The target was a Toprim domain-containing protein from Candidatus Bathyarchaeota archaeon.

Target sequence: MNSSIRRKLEEIEKTIRKLISQSESGVPIIVEGRRDEVALRRLKIQGEIICLKARGDSFHDFTWNLTGDREVAVLTDFDREGTYLAARLVDELTHMKVKADITAWKRLKALCRPDVRAVEELAEYVERLRRESASD

Starting nanobody, numbered sequentially like the target: EVQLVESGGRLVRTGGSLRLSCAASGRTSSIAVMGWFRQAPGKEREVVAAIFLSDDSTWHADFVKGRFTISRDNAKNTVYLQMNSLKPEDTAVYYCAAVLKRVRSSGQSYWGQGTQVTVSS

The two are predicted to dock like this:
Amino acid sequence: MNSSIRRKLEEIEKTIRKLISQSESGVPIIVEGRRDEVALRRLKIQGEIICLKARGDSFHDFTWNLTGDREVAVLTDFDREGTYLAARLVDELTHMKVKADITAWKRLKALCRPDVRAVEELAEYVERLRRESASD
Amino acid sequence: EVQLVESGGRLVRTGGSLRLSCAASGRTSSIAVMGWFRQAPGKEREVVAAIFLSDDSTWHADFVKGRFTISRDNAKNTVYLQMNSLKPEDTAVYYCAAVLKRVRSSGQSYWGQGTQVTVSS
């Protein structure tokens, strides 16, 4: 197995375990859509996941509904649009005194781009790296 | 269930002042945050100010900072918006809104019917 691939997989798995723990502690995770949620469930994330693009809410109505939480984790896609949405969420939620945690998003983006552009692709990518790391 | 009733909207002159009230009833102990939105014709609804009921911390949108102040009366579950130095661009329907404490996986919010504020030049 390529030692670079093994090290990358280890860092991805570490980041996912931290996100699982954060989700178990009651911090909801914001994603763009339902296919992103499905991918995170495949990665064993079991806490609340809230889809930004669900059911017609304006962006301001969406962020208002999050003020009932004092912290959320943001996991938008890793492309230009997802980066813009993450920045918008951080800005609006911070103004409304809600902590918007992008730590996992930053780390996964750095580790998985350009091969992964959307969160929905993350589970299959991790499974592929696992197979590649086991082939030797 | 939570009901929100706004009052106090009216016509005022540029530079004038106005106080809006929002009375909450029903399951008010479940409310985590109350606030004010506004909507001018043909525009998206925008958040104006909010107050967190746990510690009375507040925030205000930049376009109203220094002019509007959110406050509340704990005894009556009533939230106020003091509006000073009013401008014609403040003309809108003002909505009271509340967000419930998270009881399950998703938050819930409630909205009043709105009160009209008109600022004449």

However plausible, the structures and binding effects described here are only predictions, not measurements.

The first design changed the starting nanobody, our initial reference, by V33Y and G35I in CDR1 and S106K in CDR3. Val33 had rested against the target's Trp64 and Thr67, Gly35 had grazed Trp64, and the Ser106 backbone had hydrogen-bonded to target Glu48. Following these mutations, the nanobody was predicted to bind far less tightly. It could not be placed reliably on the target, perhaps because larger side chains crowded Trp64, and the mutations were dropped.

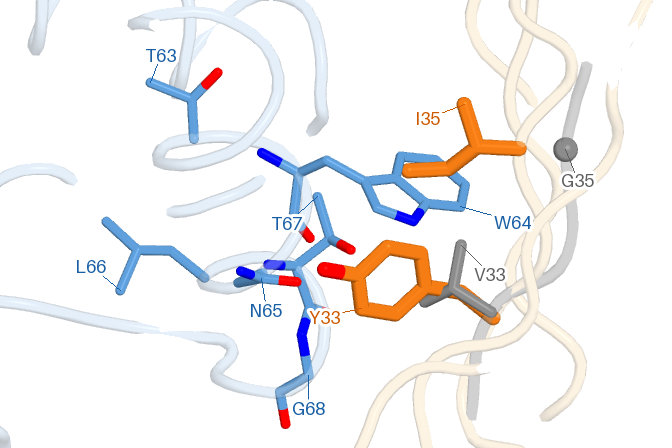
V33Y and G35I overlaid on the reference pose near target Trp64 and Thr67, with old side chains gray, new ones orange and target residues blue. Only one of the repeated predictions is pictured each time, with dashes for its possible hydrogen bonds; only those that persist from model to model count as bonds in the text.

The second design paired W59I in CDR2 with R102Y in CDR3. Trp59 had lain against target His95 and Met96, while Arg102 had formed salt bridges with target Glu48 and Asp69. The modeled complex suggested essentially unchanged binding, so the reference stayed. Ile59 met target Met96 and Lys97, and Tyr102 only brushed target Gly68. The salt bridges therefore seemed dispensable, unless isoleucine compensated for them.

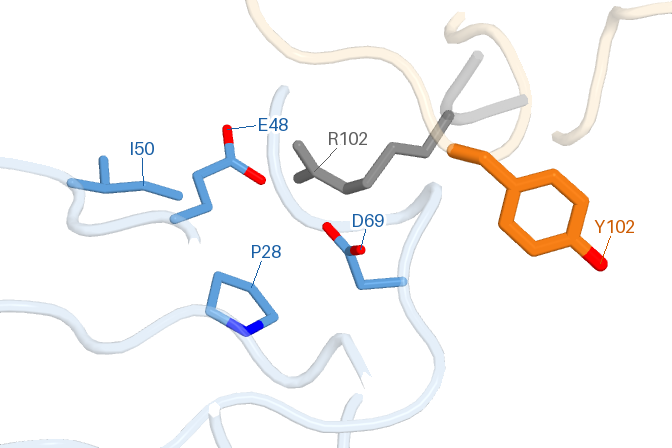
R102Y beside target Glu48, Ile50 and Asp69.

Next came F52W and S57E in CDR2. Phe52 had contacted target Arg70, Met96 and Lys97, and Ser57 had scarcely reached Lys97. With this pair, the nanobody was expected to bind about as strongly as before, and neither mutation was kept. Trp52 traded the Arg70 contact for a hydrogen bond to the target's Thr67 backbone, and Glu57 formed a salt bridge with Lys97. These gains may merely have repaid the cost of stripping water from polar groups.

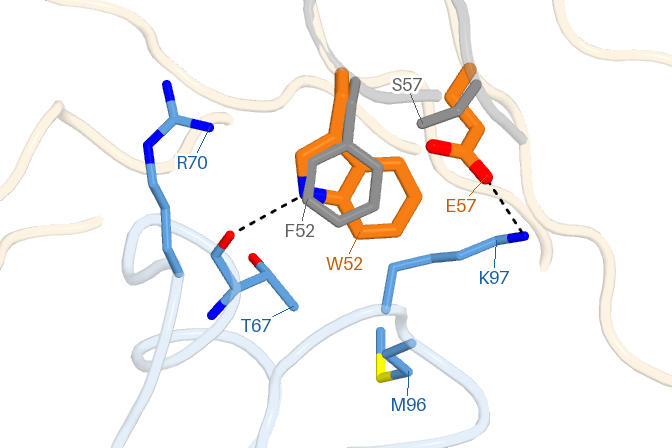
F52W and S57E with target Thr67, Arg70, Met96 and Lys97.

The fourth design, F52D with R102N, replaced both the ring lying against target Arg70, Met96 and Lys97 and the charge paired with target Glu48 and Asp69. Predicted binding was much weaker, and the reference stood. No dependable complex emerged. Since Arg102 had been replaceable earlier, suspicion fell on Asp52, a short, charged substitute for a hydrophobic ring.

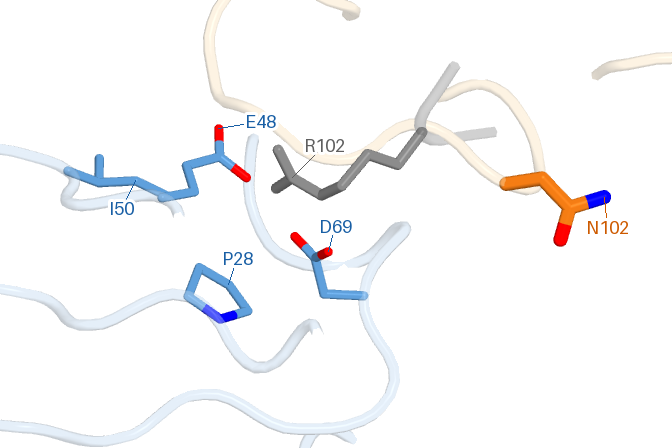
R102N near target Glu48, Ile50 and Asp69.

The fifth design combined A50V and F52Y in CDR2 with A97L in CDR3. Both alanines had touched target Trp64, while Phe52 had sat by target Arg70, Met96 and Lys97. Introducing the three brought a steep decline in computed binding, and they were set aside. The nanobody's placement became uncertain, possibly because valine and leucine left too little room for the bulky tryptophan.

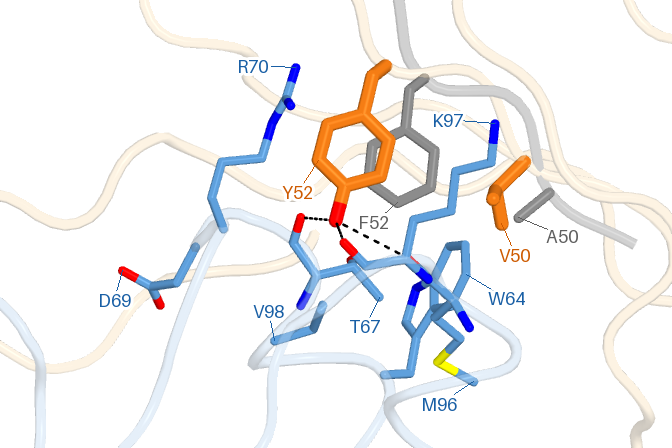
F52Y and A50V with target Trp64, Arg70 and Met96.

The sixth design tried F52Y with V33T, altering that same ring and the valine against target Trp64 and Thr67. Its predicted binding was better than that of the reference, which it replaced. Thr33 kept valine's packing and added a hydrogen bond to the Thr67 backbone. Tyr52 leaned on Thr67 and Arg70 of the target, and both it and binder Trp59 bonded to the target's Met96 backbone. The new hydroxyls probably helped by satisfying backbone groups with little added bulk, though their contributions could not be separated.

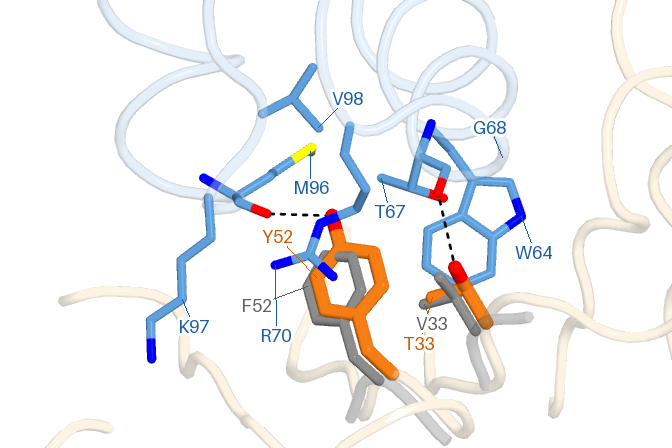
F52Y and V33T among target Trp64, Thr67, Arg70 and Met96.

The seventh design added V99K and S106I in CDR3. Val99 had nestled against target Trp64, Asn65 and Gly68, while Ser106 now lacked a steady partner. After these mutations, the nanobody was expected to bind much less tightly, so both were discarded. Lys99 still met Trp64 and bonded to the Asn65 backbone, and Ile106 skimmed target Glu48, but binder Ala50 lost Trp64. A long, charged side chain may have disturbed the fit around that ring.

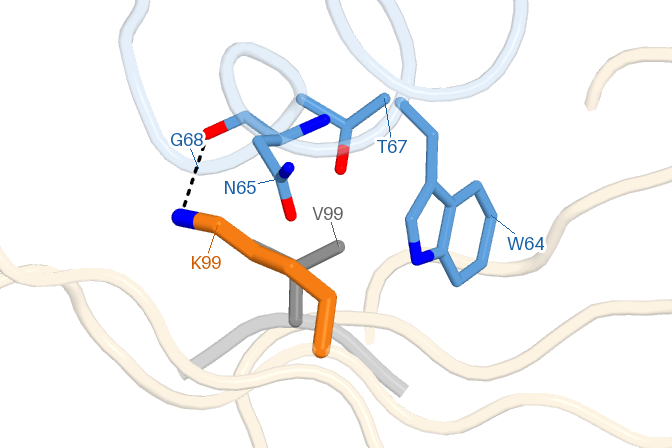
V99K beside target Trp64, Asn65 and Gly68.

The eighth design carried Y52R, plus K101R and S106G in CDR3. Tyr52 had engaged target Thr67, Arg70 and Met96, Lys101 had grazed target Gly68, and Ser106 had been free. The modeled complex suggested tighter binding, and this became the reference. Arg52 hydrogen-bonded to the target backbone at Thr67, Asp69 and Lys97 and lay along Gly68 through Arg70. Binder Thr33 gained bonds to the Thr67 side chain and Gly68 backbone, although the salt bridge from framework Arg45 to target Asp61 disappeared. Neither Arg101 nor Gly106 held a contact, so the likeliest contributor was Arg52, whose guanidinium group can donate hydrogen bonds to several carbonyls at once.

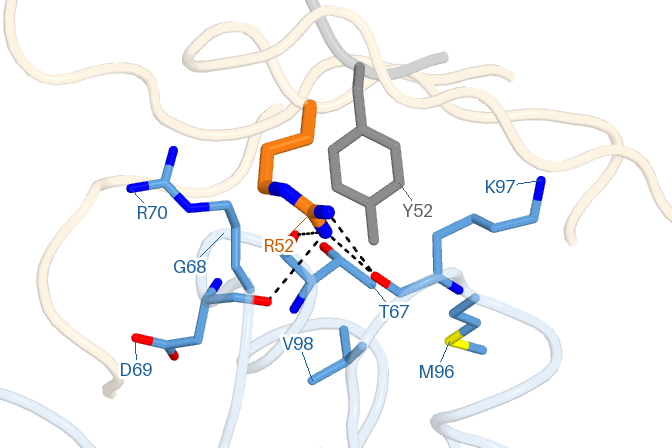
Y52R with target Thr67, Gly68, Asp69, Arg70 and Lys97.

The ninth design made R52T and D55N in CDR2 and G107A in CDR3. Arg52 had held the target backbone, while Asp55 and Gly107 had only brushed target Arg70 and Arg55, respectively. Following these changes, the nanobody bound far more weakly in the prediction, and the reference remained. The nanobody shifted, Thr52 and Asn55 found no lasting partners, and Ala107 just reached target Asn65. Threonine was probably too short to replace arginine's bonds.

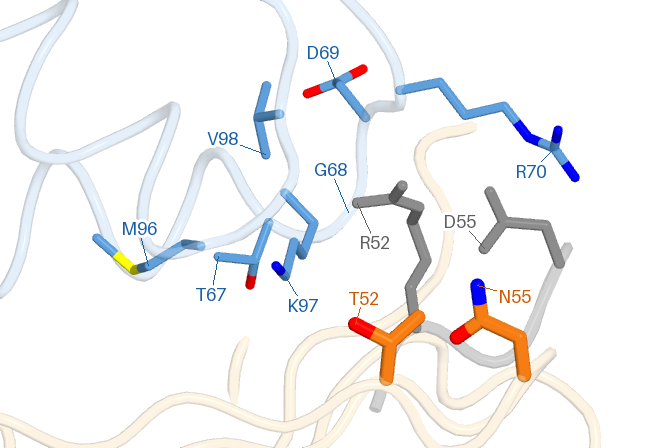
R52T and D55N near target Thr67, Asp69, Arg70 and Lys97.

The tenth design introduced R104A and S109D in CDR3. Arg104 had made no stable contact, whereas Ser109 had hydrogen-bonded to target Trp64 and Asn65. Computed binding afterward was about the same, and the pair was not adopted. Ala104 remained free and Asp109 made only glancing contact, suggesting that serine's bonds contributed little.

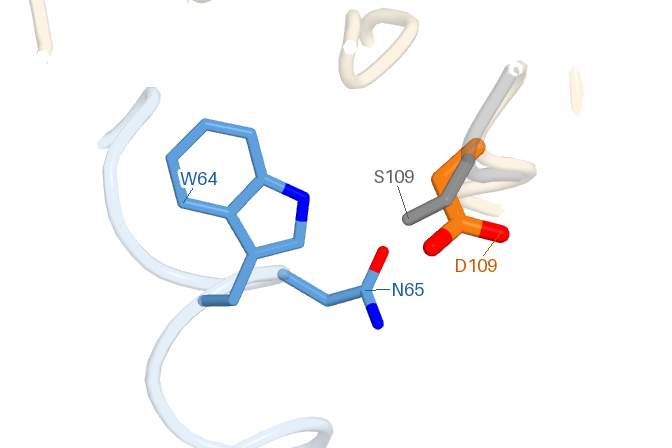
S109D beside target Trp64 and Asn65.

Then came T58S in CDR2 and A98M in CDR3. The Thr58 backbone had bonded to target Lys97, and Ala98 had lightly touched target Trp64. Introducing them gave an improvement in predicted binding, and both were carried forward. Ser58 and Met98 made the same contacts as their predecessors, leaving the gain unexplained.

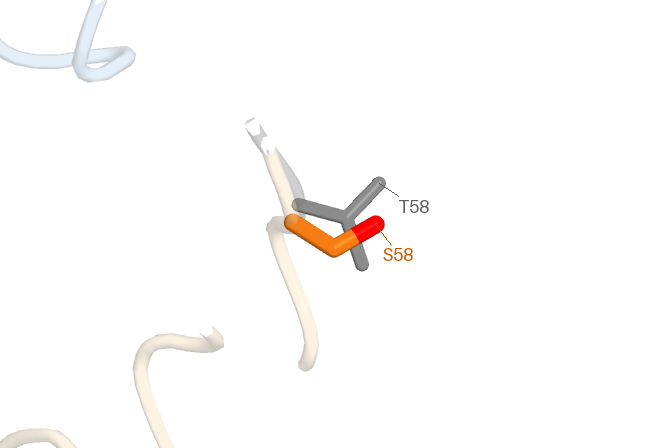
T58S, with no target residue close enough to be drawn.

The twelfth design combined the reversions T33V and G106S with S54D in CDR2. Thr33 had touched target Trp64 and bonded to Thr67 and Gly68, Ser54 had grazed target Arg70, and Gly106 had been free. Modeled binding was far worse than that of the reference, which was retained. Asp54 gained a salt bridge with Arg70 and Ser106 brushed target Glu48, but Val33 offered only packing, and binder Arg52 lost part of its hold. Removing threonine's hydroxyl plausibly weakened the surrounding polar network.

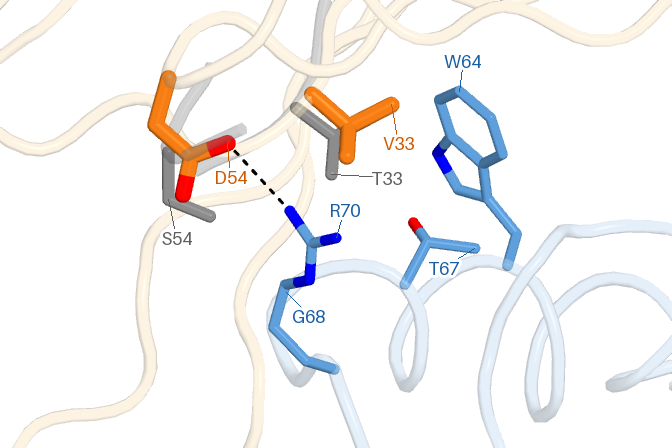
T33V and S54D with target Trp64, Thr67, Gly68 and Arg70.

The thirteenth design restored two starting residues through R52F and S58T. Arg52 had bonded to the target backbone at Thr67, Asp69 and Lys97, and binder Ser58 had also bonded to Lys97. With these reversions, the nanobody was predicted to bind far less tightly, and they were rejected. Phe52 rested on target Thr67, Met96 and Lys97, Thr58 lost contact, and a salt bridge that binder Asp55 had by now formed with target Arg70 vanished. Ring packing apparently could not replace arginine's hydrogen bonds, though S58T may have contributed.

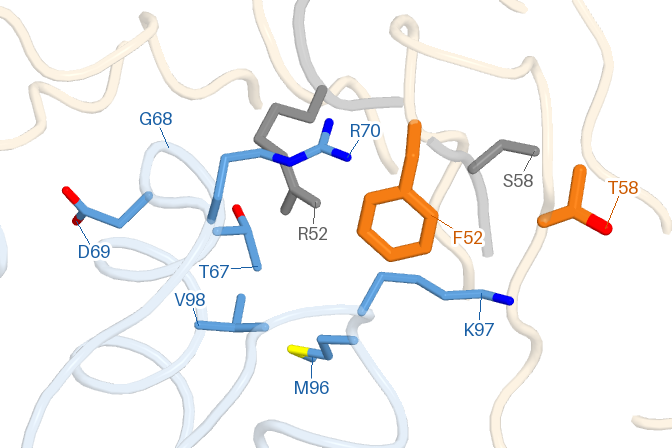
R52F and S58T near target Thr67, Arg70, Met96 and Lys97.

Another design tested R52Q and D55Y. Arg52 had gripped the target backbone despite lying near the like-charged target Arg70, with which binder Asp55 had paired. The modeled complex suggested much looser binding, leaving the reference in place. Gln52 hardly reached target Thr67 through Asp69, and Tyr55 touched Arg70 without a salt bridge. Any relief of charge repulsion seemed outweighed by the lost bonds.

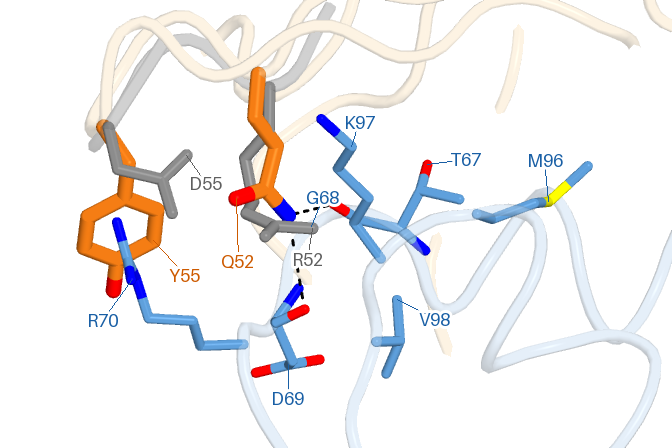
R52Q and D55Y with target Thr67, Gly68, Asp69 and Arg70.

R52F was then paired with Q108F in CDR3. Arg52 had anchored the target's Thr67 to Arg70 stretch, while Gln108 had skimmed target Asn65. Following these mutations, the nanobody was computed to bind much more weakly, and neither was kept. Phe108 remained peripheral, Phe52 met target Thr67, Arg70, Lys97 and Val98, and binder Thr33 lost its bond to target Gly68. That bond had disappeared with every replacement of Arg52, suggesting that arginine also helped position CDR1.

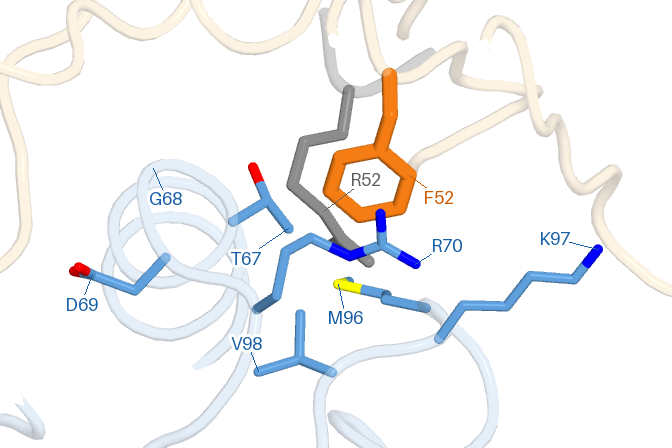
R52F beside target Thr67, Arg70, Lys97 and Val98.

The best design overall was the eleventh, predicted to bind far better than the start. It carried V33T, F52R, T58S, A98M, K101R and S106G.

Final sequence: EVQLVESGGRLVRTGGSLRLSCAASGRTSSIATMGWFRQAPGKEREVVAAIRLSDDSSWHADFVKGRFTISRDNAKNTVYLQMNSLKPEDTAVYYCAMVLRRVRSGGQSYWGQGTQVTVSS

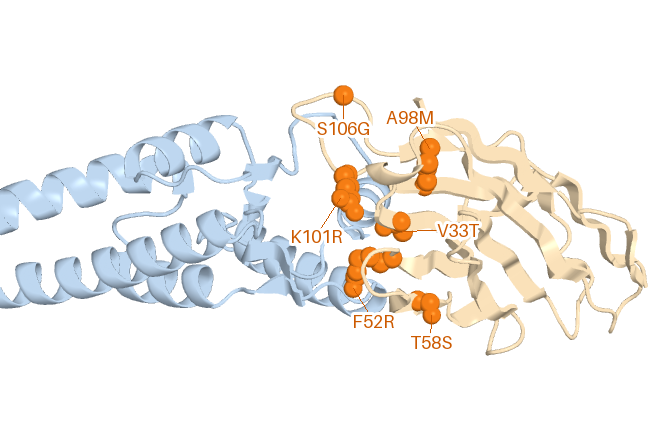
The whole final complex, with the target pale blue, the nanobody pale orange and side chains that differ from the start as orange spheres.

Taken together, the predictions favored a snug, largely hydrophobic seat for target Trp64, built from binder Thr33, Phe37, Ala50, Trp59 and Val99. Beside it, they favored hydrogen bonds to the target backbone, from a small hydroxyl-bearing threonine at binder position 33 and a long arginine at 52. Binder Asp55 complemented target Arg70, and Ser58 and Met98 were favored as a pair for unclear reasons. The polar contacts of binder Arg102 and Ser109 appeared more negotiable.

The predictions argued against extra bulk around the target's tryptophan at binder positions 33, 35, 50 and 97, against lysine at 99, and against exchanging Arg52 for a shorter or aromatic residue. Because mutations always came in groups, each of these preferences remained an inference.